# Fitting an antibody to a tetratricopeptide repeat protein

How does an antibody grip a helical surface where charged and polar side chains lie among hydrophobic ones? Covering nonpolar atoms is favorable, but polar groups that lose their water need new partners. That is the problem at this site on the tetratricopeptide repeat-containing protein of Caloramator quimbayensis.

Target sequence: MSFSCFNLALKLNWKEKNKSISRDYIEERLSRLYIVLGEYDKAINLLIKYRNNKNYINNAAKSYIFRTLNLAEELKNVS

Starting antibody Fv: VH: QVQLVESGGGLVQPGGSLRLSCAASGLTVSDYNMNWVRQAPGKGLEWVSVIFLFGGTKYADSVKGRFTISRHNSKNTLYLEMNSLRPEDTAVYYCARAPQYAGQIMDVWGQGTTVTVSS VL: DIQLTQSPSSLSASVGDRVTITCQASQDISFFLNWYQQKPGKAPKLLIYDANNLHTGVPSRFSASGSGTDFTFTISSLQPEDIATYYCQHSRLEKGKGLTFGGGTKVEIK

Backbone model:
């Protein structure tokens, strides 16, 4: 899925039409695309809001979000 | 129960070498950003090095080129190889874990091991 | 590197007093600042992360606030077991920079 498609999905509020695809999943996928492009701050800025959200910190089904956030932060600091 | 235990400190002459170990129990070191932090006698805390979740490393300028951070996953142990030691490296050395959910928030610390660099 | 200036470097207060410690960063660090407690002869202990989040098991008399460059740590009612040195720490590594701690604030009774 291209950057344009991901951004459009966010703007179209996929919550109602595409209940199997959540906003946090779309943001994590877009963050991965930013990582591939070397845009680490953009990747981090999409996901950093989940850092303080108690519904995510102890949720194994959401741990992939933190793994991508950690990857972006590491690459920023070693590249 | 999560625990970090440092070892390998001691007295060494300037120019000498030491390897510090940080053995972990109740956590897997490769699942976290792992840090070394030191404290000279009567002084504050000074960050030394990090090994990141995916294996990248970073060092304070004061130790770059002389110290090497690493980990051994099957032994569940973090290491700090210290070469070309100087008197200003004299300190208590702590290892510390940063939690998986982000950043350099150090929520688990060892009790430290003492390195003394003196003639 | 980002410099963190703690004030005061030491203080003495009575049991029950409100204690306030400040930490000033040399550049904008958003909310990425932690507070640690270190008792004499012991390892540091995390109290507060990302400006104002109380770590699990930390008594509610500890609190903190701030963002950008100016941060405040407060003990609402000082207890004898709070004798320690307190450190602020920039909680996010920046490209080309190391992590930094503040110089510490030693808190004593009386």

All structures and binding changes here are computational predictions, not experimental observations. H: and L: mark the binder's heavy and light chains, and unprefixed residues belong to the target. Numbering is sequential along each chain. Each variant is made from, and compared with, the parent, meaning the best design so far.

At the start, CDR-H2 surrounds Glu74, with H:Phe54 also resting against Arg67 and Leu71. In CDR-H3, H:Tyr101 meets Ile57 and Phe66. L:Asp50 forms a salt bridge with Arg51, and CDR-L3 reaches the target's C-terminal end.

## H:p.Gly56Tyr

Problem: Does tyrosine at this CDR-H2 position give better predicted affinity than the parent has?

Solution: No, predicted affinity is poorer. Tyrosine keeps glycine's backbone hydrogen bond to Glu74 and adds packing against Glu74 and Val78, but H:Phe52 loses Val78. The new ring may simply displace a useful neighbor.

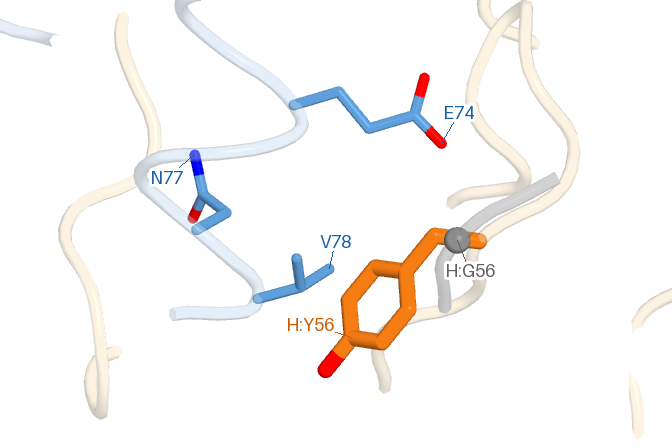
H:p.Gly56Tyr beside Glu74, Asn77 and Val78, with the old residue gray, the new one orange and the target's residues blue. These views use one predicted model apiece and draw its polar contacts as dashes; some don't hold up in repeat predictions, and the text doesn't count them.

## H:p.Thr57Ile and H:p.Gln100His

Problem: Would this variant be a stronger or a weaker predicted binder?

Solution: Stronger, the model suggests, and it becomes the parent. In CDR-H3, histidine retains glutamine's backbone hydrogen bond to Asn70 and adds packing against Ser63 and Phe66. In CDR-H2, isoleucine only grazes Val78, as threonine does. The histidine ring is a plausible explanation, but neither mutation is tested alone.

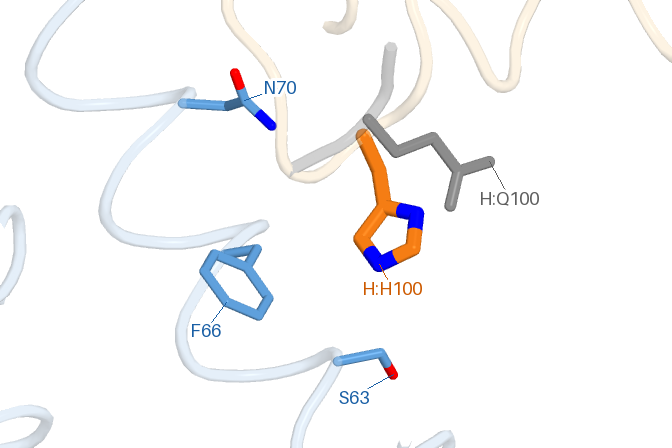
H:p.Gln100His with Ser63, Phe66 and Asn70.

## H:p.Tyr101Gln

Problem: How does this CDR-H3 mutation change predicted affinity?

Solution: It probably leaves it about unchanged, so the parent stays. Tyrosine lies against Ile57 and Phe66, while glutamine keeps only Phe66, and H:His100 loses Ser63. These lost contacts apparently count for little.

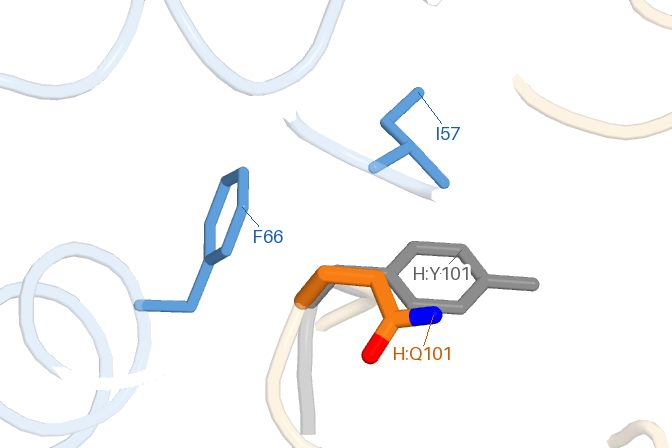
H:p.Tyr101Gln with Ile57 and Phe66.

## H:p.Ala102Val and L:p.Phe31Met

Problem: What is the verdict on these CDR-H3 and CDR-L1 mutations?

Solution: Detrimental, by prediction. Valine keeps alanine's backbone hydrogen bond to Arg51 and adds Ile48, Leu69 and Glu73, while methionine gives up phenylalanine's contact with Asn52. Gains elsewhere include a salt bridge from L:Glu94 to Lys76, but L:Ser91 loses its hydrogen bonds to Arg51 and H:His100 loses Ser63. The losses may outweigh the gains, though neither mutation can be blamed alone.

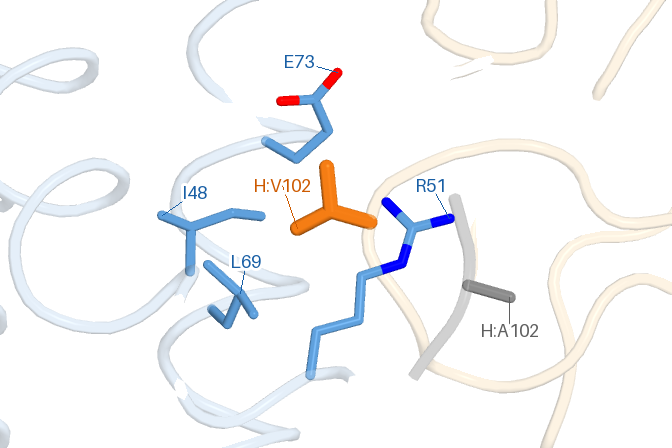
H:p.Ala102Val with Ile48, Arg51, Leu69 and Glu73, the parent overlaid on the variant's pose.

## H:p.Ala102Trp

Problem: Does tryptophan here improve on the parent's modelled affinity?

Solution: No, modelled affinity is poorer. The backbone bond to Arg51 survives and the indole reaches Ile57, while H:His100 loses Ser63. Together with the valine variant, this hints that the position suits a small side chain.

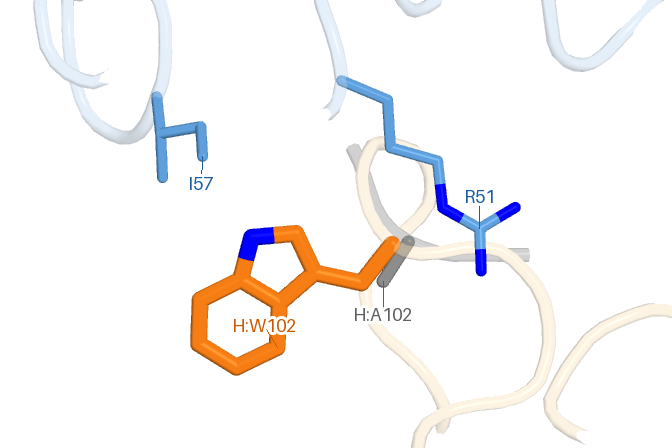
H:p.Ala102Trp with Arg51 and Ile57.

## H:p.Leu53Lys and L:p.Asn53Val

Problem: Would these CDR-H2 and CDR-L2 mutations make a stronger or a weaker predicted binder?

Solution: Far weaker, it seems. In the parent, H:Leu53 only brushes Arg67, Asn70 and Glu74, and L:Asn53 skims Asn52 and Lys54. The variant cannot be placed reliably on the target. Lysine might repel Arg67, but there are no contacts to confirm this.

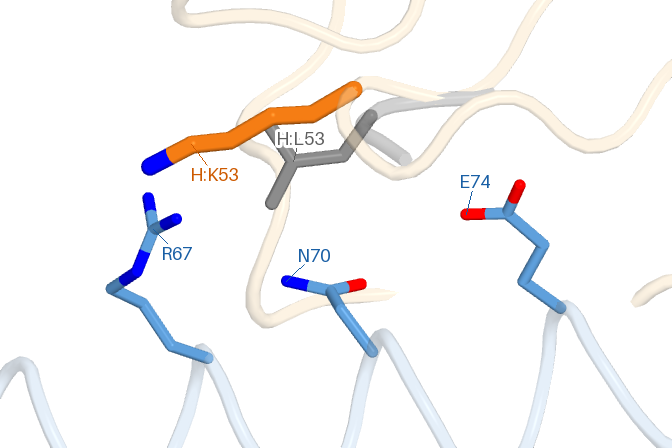
H:p.Leu53Lys overlaid on the parent's pose, near Arg67, Asn70 and Glu74.

## L:p.Leu93Phe and L:p.Glu94Tyr

Problem: How do two aromatic residues in CDR-L3 change expected affinity?

Solution: They probably lower it sharply. The parent's L:Leu93 makes a backbone hydrogen bond to Asn77, which L:Glu94 scarcely reaches. No dependable binding arrangement emerges for the variant. The rings may be too bulky for this loop.

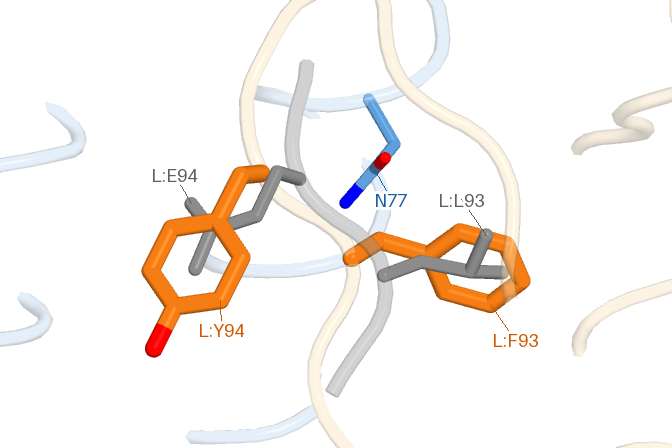
L:p.Leu93Phe and L:p.Glu94Tyr overlaid on the parent's pose, near Asn77.

## H:p.Leu53His and L:p.Asn53Glu

Problem: What is the verdict on this pair?

Solution: Strongly detrimental in the model. Both original residues touch the target only lightly, and glutamate could in principle pair with Lys54. Yet the variant's placement is too uncertain to show any contact, and either mutation could be responsible.

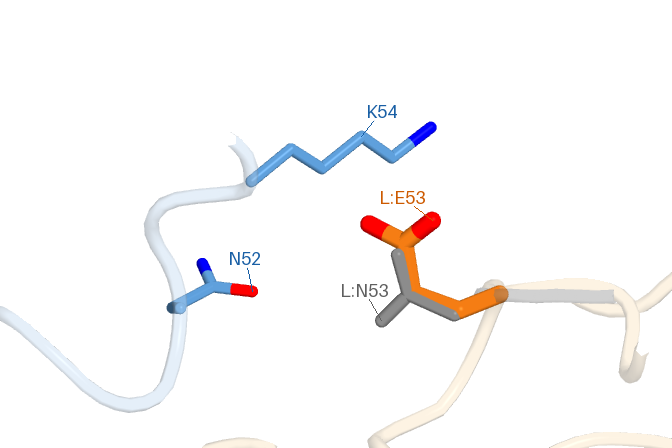
L:p.Asn53Glu overlaid on the parent's pose, near Asn52 and Lys54.

## H:p.Leu53Ala and H:p.His100Gln

Problem: Does this variant have better computed affinity than the parent?

Solution: No, far poorer computed affinity. The antibody sits differently, and alanine has no stable contact in place of leucine's glancing ones. Glutamine merely grazes Leu71, losing histidine's packing against Ser63 and Phe66 and the bond to Asn70. Since H:Gln100 makes that bond in the starting design, losing leucine may contribute to the shift.

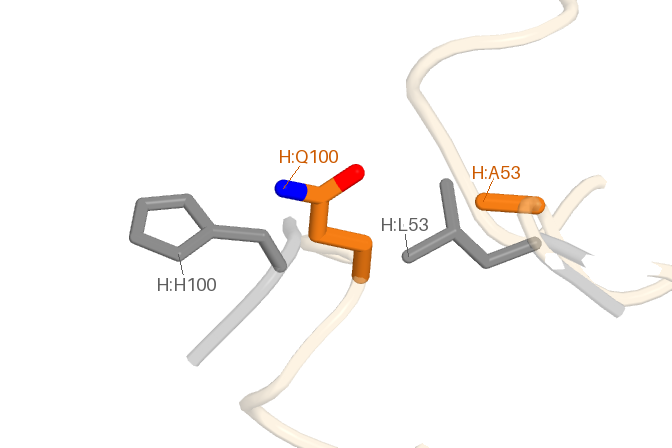
H:p.His100Gln and H:p.Leu53Ala, the parent overlaid on the variant's pose, with no target residue near enough to draw.

## L:p.Leu93Thr

Problem: Would threonine in CDR-L3 make a stronger or a weaker predicted binder?

Solution: Stronger, it seems, and this variant becomes the parent. Leucine's backbone hydrogen bond to Asn77 gives way to one with Lys76, and threonine nestles against both residues. A short polar side chain plausibly suits these polar neighbors.

The changes spread across the interface. H:Lys58 and H:His100 gain hydrogen bonds to the backbones of Asn77 and Ile57, respectively, and H:Tyr101 meets Arg51. Meanwhile H:His100 loses Ser63, L:Phe31 loses Asn52 and L:Phe32 loses Arg51.

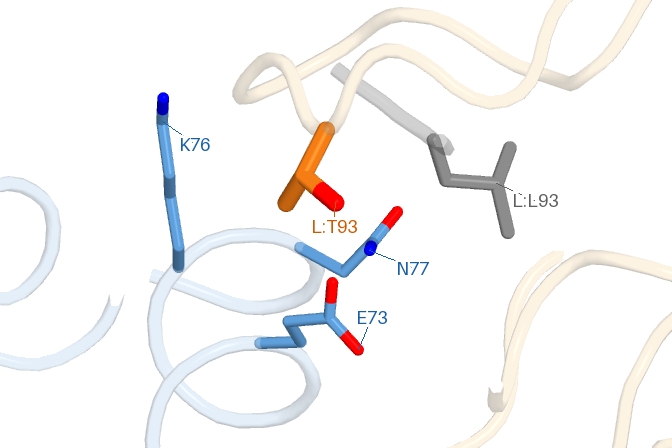
L:p.Leu93Thr with Glu73, Lys76 and Asn77, the earlier binder overlaid on the variant's pose.

## H:p.Leu53Gly

Problem: How does removing this side chain change predicted affinity?

Solution: It probably lowers it greatly. Leucine's faint contacts with Arg67, Asn70 and Glu74 do not explain why the variant lacks a reliable pose. Leucine may support the shape of CDR-H2, which flexible glycine would loosen.

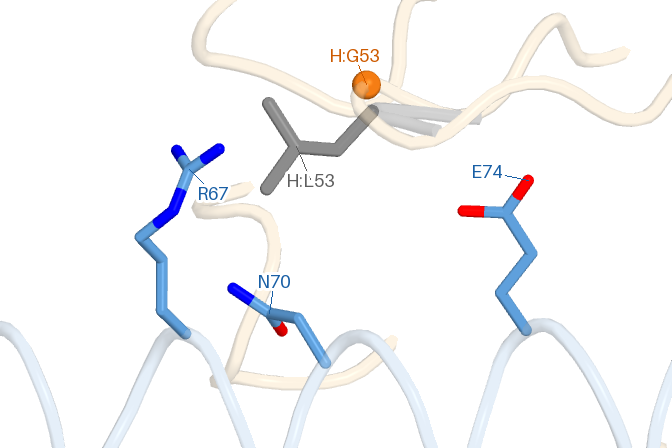
H:p.Leu53Gly overlaid on the parent's pose, near Arg67, Asn70 and Glu74.

## H:p.Phe54His

Problem: What is the verdict on exchanging rings in CDR-H2?

Solution: Highly detrimental, by prediction. Histidine keeps the packing and backbone bond at Glu74 but loses phenylalanine's contacts with Arg67, Asn70 and Leu71. The smaller, more polar ring likely fails to cover Leu71 and the hydrocarbon stem of Arg67.

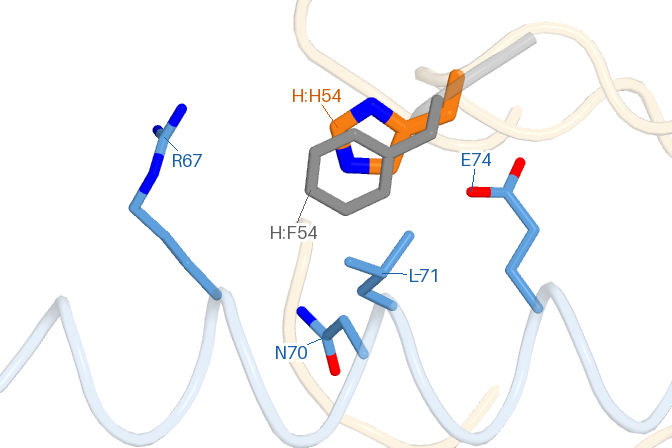
H:p.Phe54His with Arg67, Asn70, Leu71 and Glu74.

## H:p.Phe54Pro and L:p.Tyr49Asp

Problem: Do these mutations give better expected affinity than the parent has?

Solution: No, expected affinity is much poorer. Proline lacks both the aromatic ring that spans Arg67 to Glu74 and a backbone NH to donate to Glu74. Aspartate replaces a framework tyrosine that hydrogen-bonds to the backbone of Arg51. Either loss could matter, and no trustworthy pose is available to inspect.

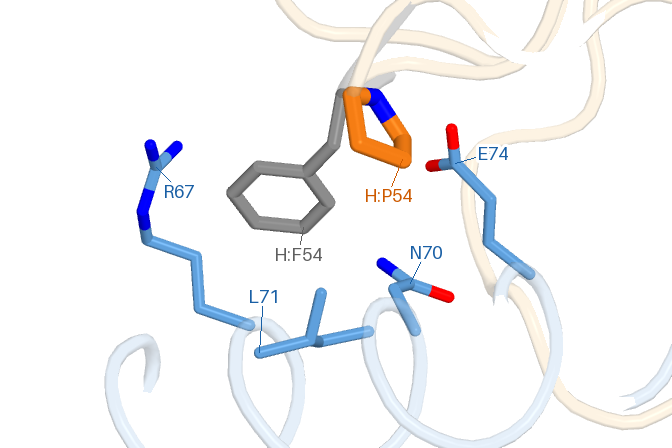
H:p.Phe54Pro overlaid on the parent's pose, near Arg67, Asn70, Leu71 and Glu74.

## L:p.Thr93Phe

Problem: Would phenylalanine here make a stronger or a weaker modelled binder?

Solution: Much weaker, it appears. Threonine's hold on Lys76 and Asn77 dwindles to a slight touch on Asn77. H:Phe52 loses Asn77, H:Lys58 loses its bond to that residue's backbone, and H:Tyr101 loses Arg51. Renewed light-chain contacts with Arg51 and Asn52 apparently cannot compensate. Both variants carrying L:Phe93 fare badly, suggesting that the ring fits poorly.

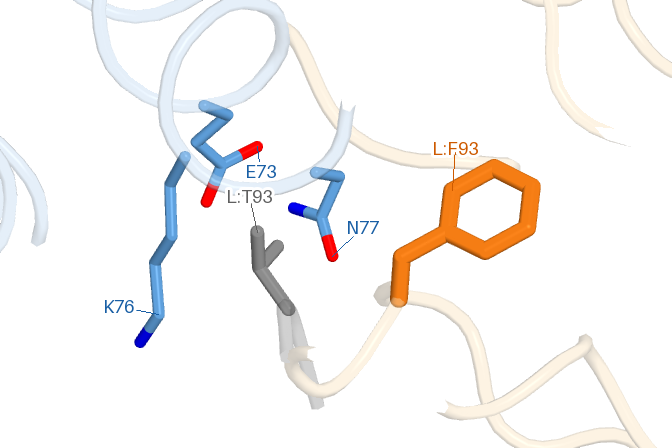
L:p.Thr93Phe with Glu73, Lys76 and Asn77.

## H:p.Leu53Trp

Problem: How does a larger hydrophobic residue here change computed affinity?

Solution: It probably lowers it steeply. Leucine lies at the fringe of Arg67, Asn70 and Glu74, while the tryptophan variant has no convincing placement. Smaller, larger and more polar replacements all accompany large predicted losses, so leucine's particular shape may matter to the loop.

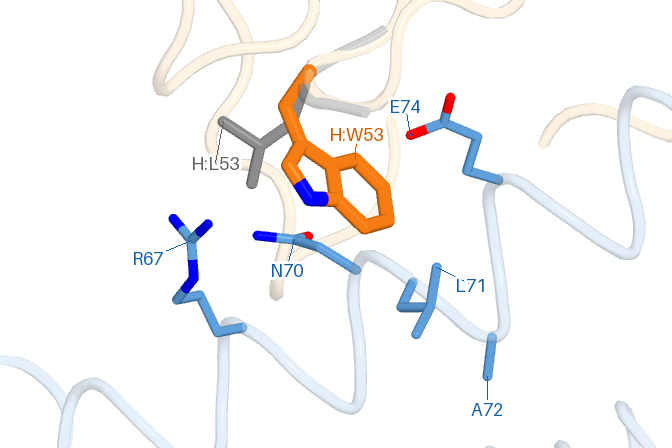
H:p.Leu53Trp overlaid on the parent's pose, near Arg67, Asn70, Leu71, Ala72 and Glu74.

## The resulting design

The best design carries H:p.Thr57Ile, H:p.Gln100His and L:p.Leu93Thr. It is predicted to bind far better than the start, with a confidently modelled interface.

Final sequence: VH: QVQLVESGGGLVQPGGSLRLSCAASGLTVSDYNMNWVRQAPGKGLEWVSVIFLFGGIKYADSVKGRFTISRHNSKNTLYLEMNSLRPEDTAVYYCARAPHYAGQIMDVWGQGTTVTVSS VL: DIQLTQSPSSLSASVGDRVTITCQASQDISFFLNWYQQKPGKAPKLLIYDANNLHTGVPSRFSASGSGTDFTFTISSLQPEDIATYYCQHSRTEKGKGLTFGGGTKVEIK

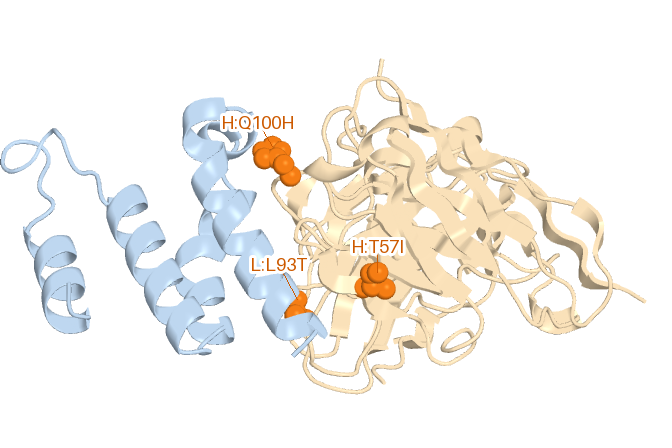
The final complex, with the target pale blue, the binder pale orange and the mutated side chains as orange spheres.

## What this target wants

The predictions favor a CDR-H2 with hydrophobic rings at H:Phe52 and H:Phe54, backbone hydrogen bonds to Glu74, and H:Lys58 bonding to Asn77. They also favor keeping H:Leu53, despite its slight contact.

In CDR-H3, they favor H:His100 against Phe66, a gain seen only together with H:Ile57, and a small residue at H:Ala102. H:Tyr101 tolerates glutamine. In the light chain, compact, polar L:Thr93 suits Lys76 and Asn77. L:Tyr49 and L:Asp50 hold Arg51, and L:Phe31 and L:Phe32 cover Ile48, although none of these four is tested alone.

The predictions argue against replacing H:Leu53, putting a more polar ring at H:Phe54, or placing bulky aromatics at H:Gly56, H:Ala102 or L:Thr93, even where those would add contacts.